User: What chemical problem does this site on a bacterial antibiotic biosynthesis monooxygenase pose for an antibody Fv?

Target: MDLIVVLTAKDTGNAAVLRELLATQATLSRKEPGCIRFEIFESQTAPGTFIVVERWQSQEALDVHRKAEAITTVYIPKILPLVERTLHVCTVLPGT

Starting VH and VL: VH: QVQLVQSGAEVKKPGASVKVSCKASGYTFTDDVMHWVRQAPGQGLEWMGYILPEHGVAKYHQNFKDRVTMTRDTSISTAYMELSRLRSDDTAVYYCARIGVRFEGGDDGQYWGQGTTVTVSS VL: DIVMSQSPSSLSASVGDRVTITCKSSQSVYDPEFEDPLLAWYQQKPGKSPKLLIYWASTRASGVPDRFSGSGSGTDFTLTISSLQPEDFATYYCQQLYSDYTFGQGTKLEIK

Here is the predicted structure of the unmutated complex.
């Protein structure tokens, strides 16, 4: 299960806070069963834009993640209010 | 055990400001979001905003954005809500609260302060 | 802003009755990333702070009796009390946690 999440700060002055919050979310998410990949990139060309690249072993692992500590204590209450978000549920292109 | 202890009742005149404090204990103050909610006499609950105590970043409901400031002092585990340019319809009980979405197997409790009565009268 | 509208505003009922309280949001509180709605229910008794009953629209908080249940999706949500007890007479609020954390206006449940 592959996800790409684009997060754009509503106020670019919050970029430093978002870096810390996203680092915490990544740490918690990587400890979850079935988390294969959880990486966060900060755009060097679009200030305050972060790209989250996720891979989960199964739909069940992703369903558990959606209500886990990273989501309920960090993402929903602390990150989402500061950003505009675009979610992409992805399929890896064959041969890549 | 988790406790949120608020400052005492206030009586204010229209046009003044009030600053309510909320001292947290029984958990790591910087780990959780602190919300402020008010309730006018005989009325429902009104969410005012929150603060992230670790970073000091706040979000306010648009109805309060021009008049409210939420701050904290992490050295004494205390959050503050200041409301300026008070009107008579700001008369309410003001609560601090540790509320929000919870996860399975974690602490799903909510904790509310005892409330601070603010009366705005001429 | 997401406006939360509760119905009814007040309700009289007897011990043992089944009670249903509804909450309607002005826009969806569903997020496709999470599947379950970010919707909570609270009980408040006079002179007391609110108590969480339900979160994620249907999950009971710790220590909340089985007679309380929540359901719904999209914009329409229900709190059901399957058999009223004397301690259930209170005011009930829904709250969306999707943005602005707004509450419904409340439903007062009174003894008949």
């Amino acid at each position: 299960m592959d996800l790409i999440v684009v997060l754009t700060a509503k106020d670019t002055g919050n970029a430093a806070v978002l870096r810390e919050l996203l680092a915490t979310q990544a740490t918690l998410s990587r400890k979850e069963p079935g988390c294969i990949r959880f990486e966060i990139f900060e755009s060097q060309t679009a200030p305050g834009t972060f790209i989250v690249v996720e891979r989960w072993q199964s739909q069940e692992a992703l369903d558990v993640h959606r209500k886990a500590e990273a989501i309920t204590t960090v993402y929903i209450p602390k990150i989402l209010p500061l950003v505009e978000r675009t979610l992409h549920v992805c399929t890896v292109l064959p041969g890549t | 055990q988790v406790q949120l202890v608020q400052s005492g009742a206030e009586v204010k005149k229209p046009g003044a400001s009030v600053k309510v404090s909320c001292k947290a204990s029984g958990y790591t103050f910087t780990d959780d979001v602190m919300h402020w909610v008010r309730q006018a006499p005989g009325q429902g609950l009104e969410w005012m905003g929150y603060i992230l105590p670790e970073h000091g970043v706040a979000k306010y409901h648009q109805n309060f954005k021009d008049r409210v400031t939420m701050t904290r002092d992490t050295s004494i585990s205390t959050a503050y809500m200041e409301l300026s340019r008070l009107r008579s319809d700001d008369t309410a009980v003001y609560y601090c609260a540790r509320i929000g979405v919870r996860f399975e197997g974690g602490d799903d409790g909510q904790y509310w302060g005892q409330g601070t009565t603010v009366t705005v009268s001429s | 802003d997401i406006v939360m509208s509760q119905s009814p505003s007040s309700l009289s009922a007897s011990v043992g009755d089944r009670v249903t309280i509804t909450c309607k949001s002005s826009q969806s509180v569903y997020d496709p990333e999470f599947e379950d709605p970010l919707l909570a229910w609270y009980q408040q008794k006079p002179g007391k702070s609110p108590k969480l009953l339900i979160y994620w629209a249907s999950t009971r908080a710790s220590g909340v009796p089985d007679r309380f249940s929540g359901s719904g999706s999209g914009t329409d949500f229900t709190l059901t009390i399957s058999s009223l007890q004397p301690e259930d007479f209170a005011t009930y609020y829904c709250q969306q946690l999707y943005s602005d954390y707004t509450f419904g206006q409340g439903t007062k449940l009174e003894i008949k």

Reply: The largely helical surface mixes nonpolar side chains with lysines, arginines and glutamates, so a binder must cover greasy patches while accommodating nearby charges. All structures and binding effects here are computed, not measured. Numbering is sequential along each chain, and binder residues are marked VH or VL.

User: What happens with VH p.Val57Ile and VL p.Asp31Asn?

Reply: Predicted binding is essentially unchanged, so the starting design remains the current lead. VH Ile57 keeps the contact with target Val17 and also reaches Leu82, while neutral VL Asn31 gives up the salt bridge to target Arg85. The effects may cancel, or both may be small.

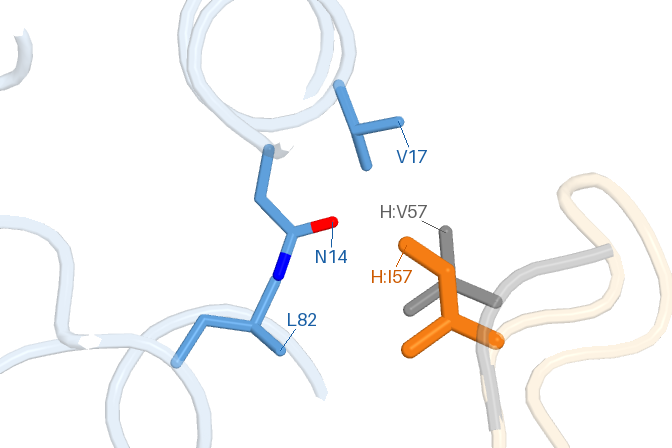
VH p.Val57Ile near target Asn14, Val17 and Leu82, with the old side chain gray, the new one orange and target residues blue. Here and below, any dashes link polar atoms that lie close in one sampled model; a bond that most other predictions lack is treated as absent in the text.

User: And VH p.His55Phe with VL p.Glu35Lys?

Reply: This mutant is expected to enhance affinity and becomes the current lead. In CDR-H2, VH His55 lies against target Val17 and Leu21 and hydrogen-bonds to Glu20. Phenylalanine drops that bond but packs against all three, plausibly suiting this partly greasy patch. The VL swap removes both a salt bridge to target Arg66 and a possible repulsion from Asp63. Neither swap can be credited alone.

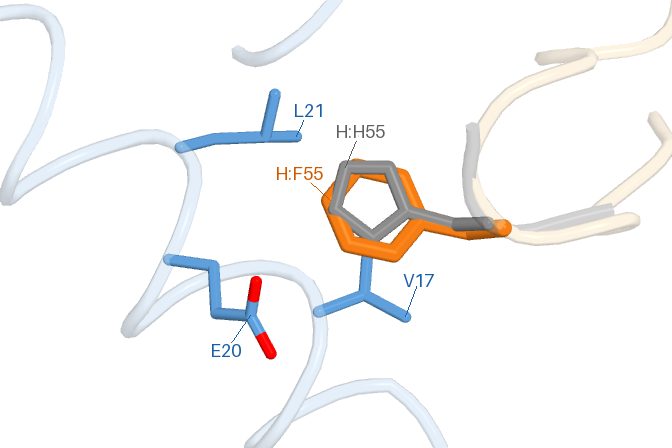
VH p.His55Phe beside target Val17, Glu20 and Leu21.

User: How about VH p.Phe55Leu and VH p.Phe103Trp?

Reply: Predicted binding is reduced, and neither swap is kept. VH Leu55 retains target Val17 but trades Glu20 and Leu21 for Leu82. In CDR-H3, VH Phe103 rests on target Lys67 and Thr72, whereas tryptophan finds no stable partner. Lost packing may outweigh a new salt bridge from VH Glu54 to target Lys78.

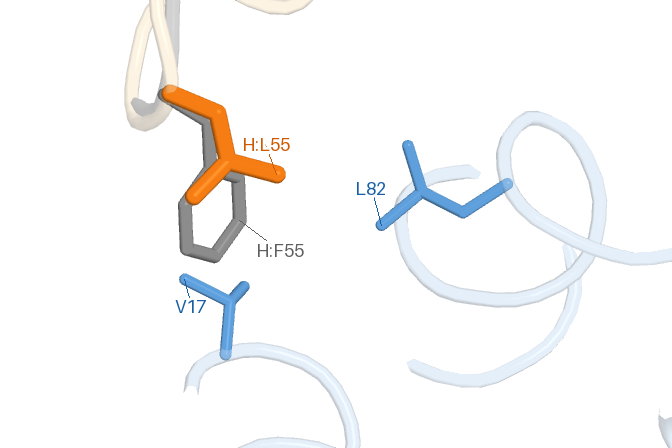
VH p.Phe55Leu near target Val17 and Leu82, with the old binder overlaid on the new pose.

User: What do VH p.Leu52Asn and VL p.Glu33Pro do?

Reply: They are expected to reduce affinity greatly, and the current lead stands. The mutant cannot be placed reliably, so only the old contacts offer clues. VH Leu52 packs against target Lys78. VL Glu33 pairs with target Arg85, touches Leu87, and hydrogen-bonds to Tyr75 and, through its backbone, Arg66. Proline removes the charge and constrains the backbone, which could undo this network.

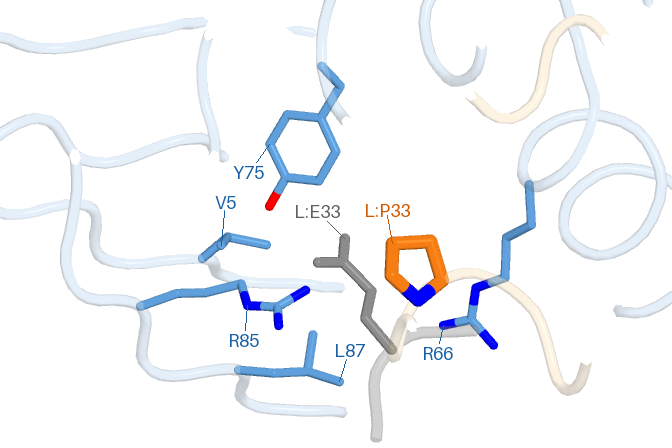
VL p.Glu33Pro laid onto the earlier pose, near target Arg66, Tyr75, Arg85 and Leu87.

User: What about VH p.Val101Phe with VL p.Phe34Val?

Reply: Predicted binding is reduced, so both are dropped. In CDR-L1, VL Phe34 spans target Arg66, Ile71, Tyr75, Ile76 and Leu80. Valine reaches only Ile76, and neighboring VL Glu33 loses its bonds to target Tyr75 and Arg85. Valine is probably too small here, although VH position 101 also loses target Ile76, its new ring merely grazing Thr72.

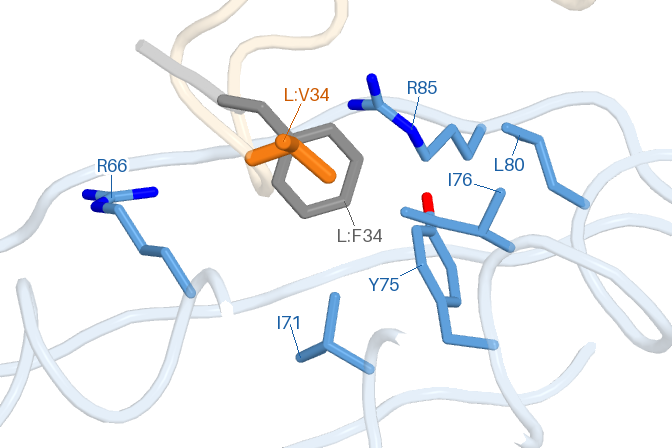
VL p.Phe34Val among target Arg66, Ile71, Tyr75, Ile76 and Leu80.

User: And VH p.Val33Ile with VL p.Glu33Leu?

Reply: Predicted binding is sharply reduced, leaving the current lead in place. No dependable pose emerges. Leucine cannot reproduce the salt bridge from VL Glu33 to target Arg85, while isoleucine might crowd target Pro77 and Lys78, where VH Val33 sits. Two large losses now involve VL Glu33, suggesting that it matters, though neither isolates it.

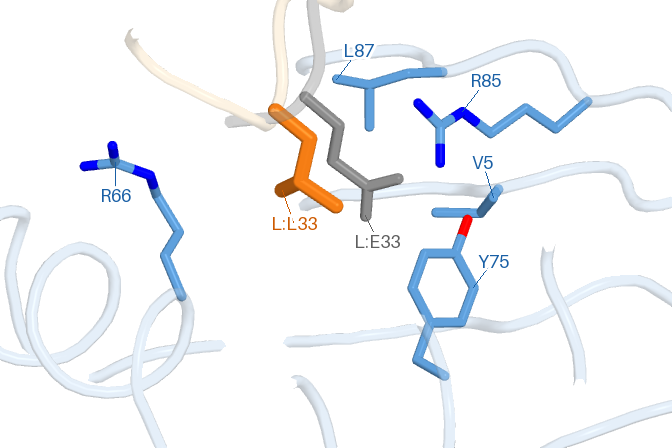
VL p.Glu33Leu near target Arg66, Tyr75, Arg85 and Leu87.

User: How do VH p.Tyr50Trp and VL p.Asp36Glu fare?

Reply: Expected affinity is about the same, and neither is adopted. The larger VH ring extends from target Pro81 onto Leu82, but the longer VL acid loses the salt bridge to target Lys67. Added packing may offset the lost pairing.

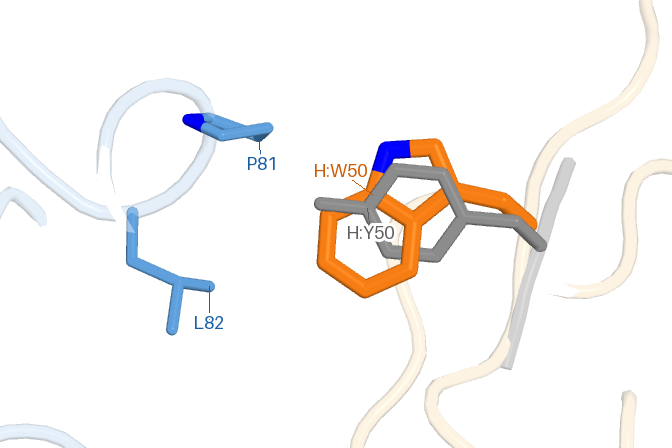
VH p.Tyr50Trp beside target Pro81 and Leu82.

User: What comes of VL p.Asp31Glu and VL p.Phe34Tyr?

Reply: Predicted binding is roughly unchanged, so the current lead stays. VL Glu31 preserves the salt bridge to target Arg85 and adds packing there. VL Tyr34 holds only target Arg66 and Tyr75, and VL Glu33 loses its hydrogen bond to the latter. Conserving an acid and an aromatic ring may be enough.

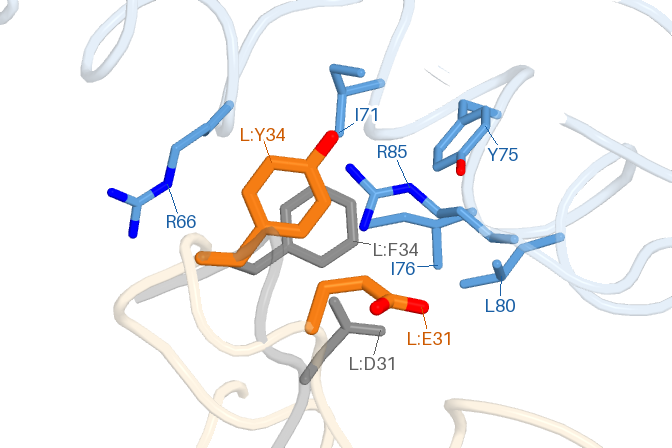
VL p.Phe34Tyr and VL p.Asp31Glu near target Arg66, Tyr75, Ile76 and Arg85.

User: And VH p.Leu52Gln with VH p.Val57Met?

Reply: The pair is expected to reduce affinity and is set aside. VH Gln52 leaves target Lys78 to touch Pro81 and hydrogen-bond to the Pro77 backbone, while VH Met57 trades target Val17 for Leu82. The binder shifts, and VH Asp31 and VH Val33 lose their hold on target Lys78. The new polar contacts apparently do not compensate.

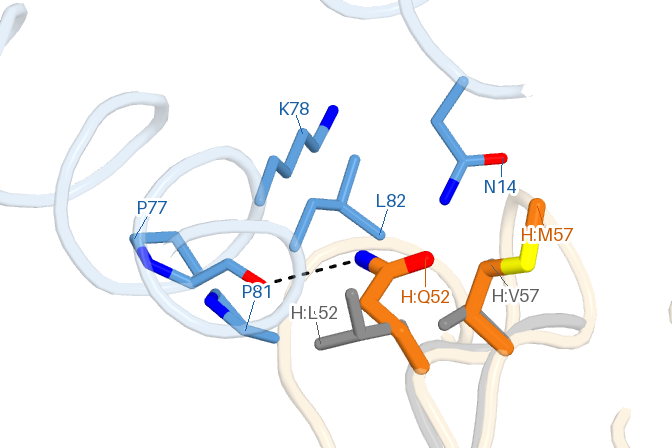
VH p.Leu52Gln and VH p.Val57Met near target Pro77, Lys78, Pro81 and Leu82, with the old binder overlaid on the new pose.

User: What about VH p.Phe55Tyr and VH p.Phe103Arg?

Reply: Predicted binding is reduced, and neither carries forward. VH Tyr55 keeps the ring's packing and adds a hydrogen bond to target Glu20. VH Arg103 leaves target Lys67 and Thr72 for a salt bridge with Glu69. These contacts do not explain the loss, though stripping water from polar groups may cost more than their bonds repay.

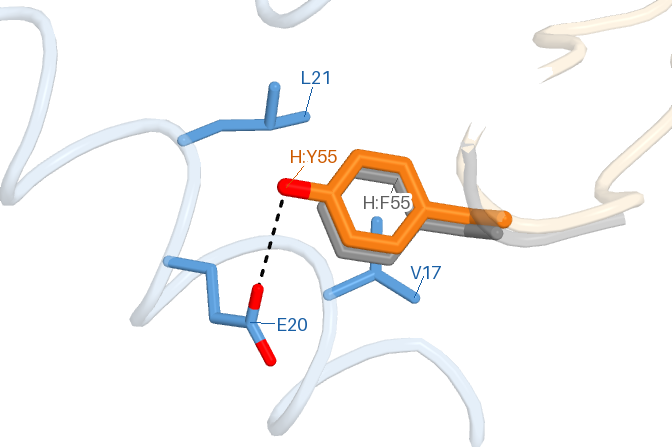
VH p.Phe55Tyr beside target Val17, Glu20 and Leu21.

User: What happens with VH p.Thr30Val and VH p.Phe55Pro?

Reply: This mutant is expected to reduce affinity, so the current lead holds. Either residue at VH position 30 only brushes target Lys78. VH Pro55 keeps target Val17 but loses Glu20 and Leu21, making the missing aromatic ring the likelier cause.

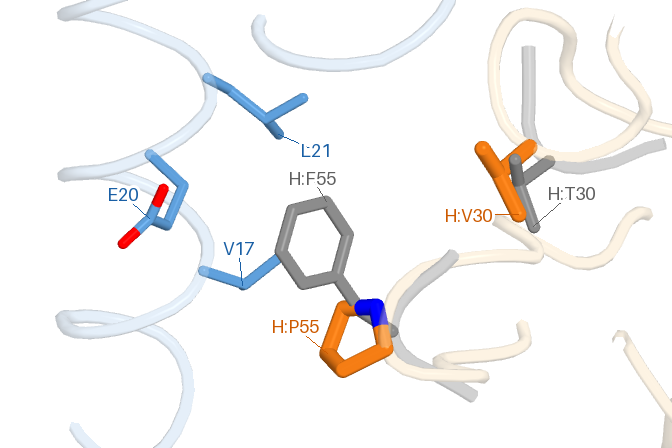
VH p.Phe55Pro and VH p.Thr30Val, shown with target Val17, Glu20 and Leu21.

User: And VH p.Phe103Asp with VL p.Trp56Met?

Reply: Predicted binding stays about level, and the swaps are not retained. VH position 103 lets go of target Lys67 and Thr72, and VL position 56 of target Ile76. Those rings may be dispensable, or new bonds may compensate, from VH Tyr50 to the target Pro81 backbone and from VH Glu54 to target Lys78.

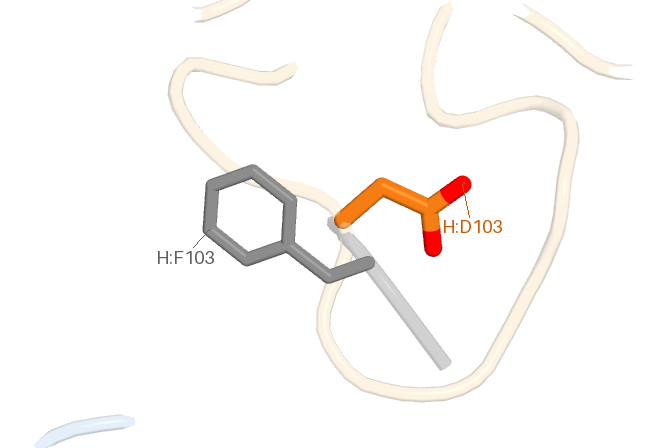
VH p.Phe103Asp, with the old binder overlaid on the new pose and no target residue close enough to draw.

User: How about VH p.Leu52Met and VL p.Thr59Ser?

Reply: Predicted binding is improved, and both swaps enter the current lead. Flexible, nonpolar VH Met52 maintains leucine's contact with target Lys78 and adds Leu82. VL position 59 has no lasting target contact before or after, so methionine is the more plausible contributor, though it is not tested alone.

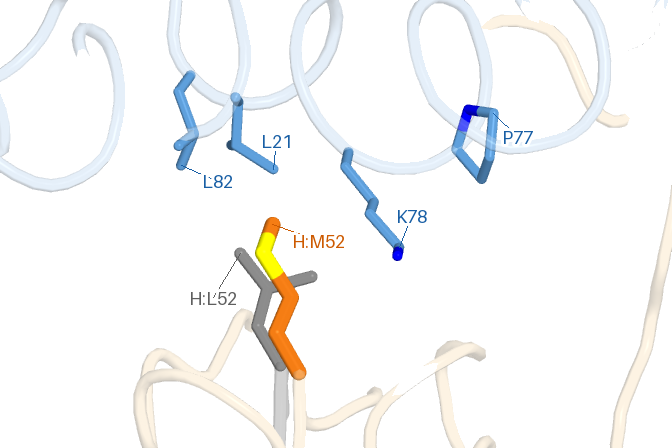
VH p.Leu52Met among target Leu21, Pro77, Lys78 and Leu82.

User: What do VH p.Gly100Ser and VL p.Leu39Phe do?

Reply: They leave predicted binding much as it is and are not kept. Neither position engages the target in either form. Nearby, VH Arg102 gains target Thr73 while VH Phe103 loses target Thr72, perhaps an even exchange.

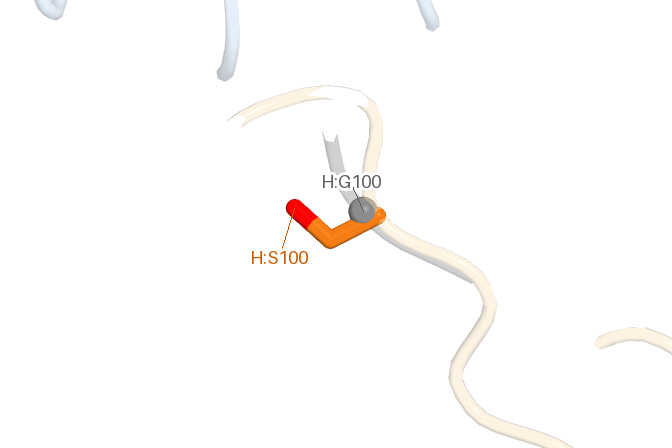
VH p.Gly100Ser, with no target residue close enough to draw.

User: And VH p.Asp108His with VL p.Pro37Ser?

Reply: These swaps are expected to enhance affinity, making this mutant the current lead. VH Asp108 has no stable target partner, whereas histidine settles against target Thr73. VL position 37 stays off the target, although replacing proline could relax CDR-L1. Either swap may contribute.

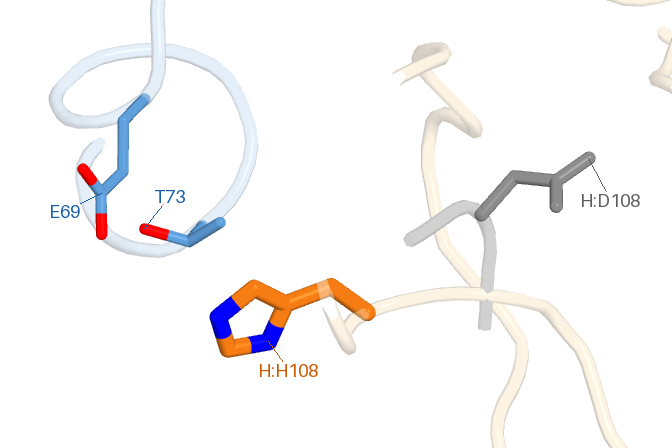
VH p.Asp108His near target Glu69 and Thr73, with the old binder overlaid on the new pose.

User: Which design is best overall?

Reply: That last mutant, whose predicted binding is greatly improved over the start and whose interface is confidently modelled. It carries VH p.Leu52Met, p.His55Phe and p.Asp108His, with VL p.Glu35Lys, p.Pro37Ser and p.Thr59Ser.

Final VH and VL: VH: QVQLVQSGAEVKKPGASVKVSCKASGYTFTDDVMHWVRQAPGQGLEWMGYIMPEFGVAKYHQNFKDRVTMTRDTSISTAYMELSRLRSDDTAVYYCARIGVRFEGGDHGQYWGQGTTVTVSS VL: DIVMSQSPSSLSASVGDRVTITCKSSQSVYDPEFKDSLLAWYQQKPGKSPKLLIYWASSRASGVPDRFSGSGSGTDFTLTISSLQPEDFATYYCQQLYSDYTFGQGTKLEIK

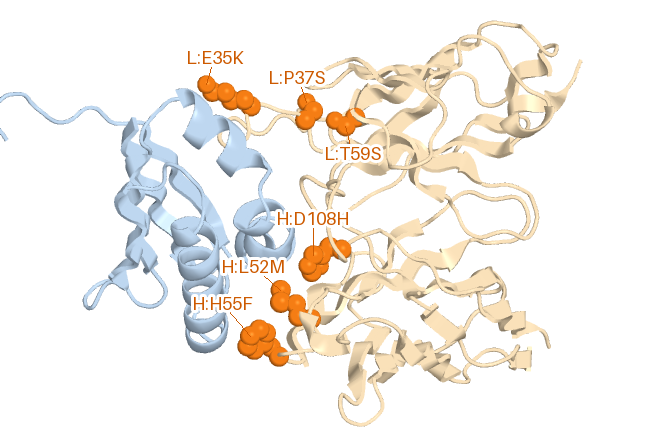
The final complex, with the target pale blue, the binder pale orange and side chains that differ from the start as orange spheres.

User: So what does this target want from a binder?

Reply: With the caveat that every swap is paired, the predictions favor two anchors. In CDR-L1, they favor VL Glu33 facing target Arg85 and Tyr75, beside an aromatic ring at VL position 34. In CDR-H2, they favor nonpolar packing, with VH Phe55 over target Val17, Glu20 and Leu21, and VH Met52 across target Lys78 and Leu82. VH His108 against target Thr73 may add support, while VL positions 31 and 36 appear more tolerant.

The predictions argue against proline or leucine at VL 33, a small side chain at VL 34, polar amides at VH 52, and leucine, proline or tyrosine at VH 55. They also give little reason to trade existing packing for an extra hydrogen bond or salt bridge.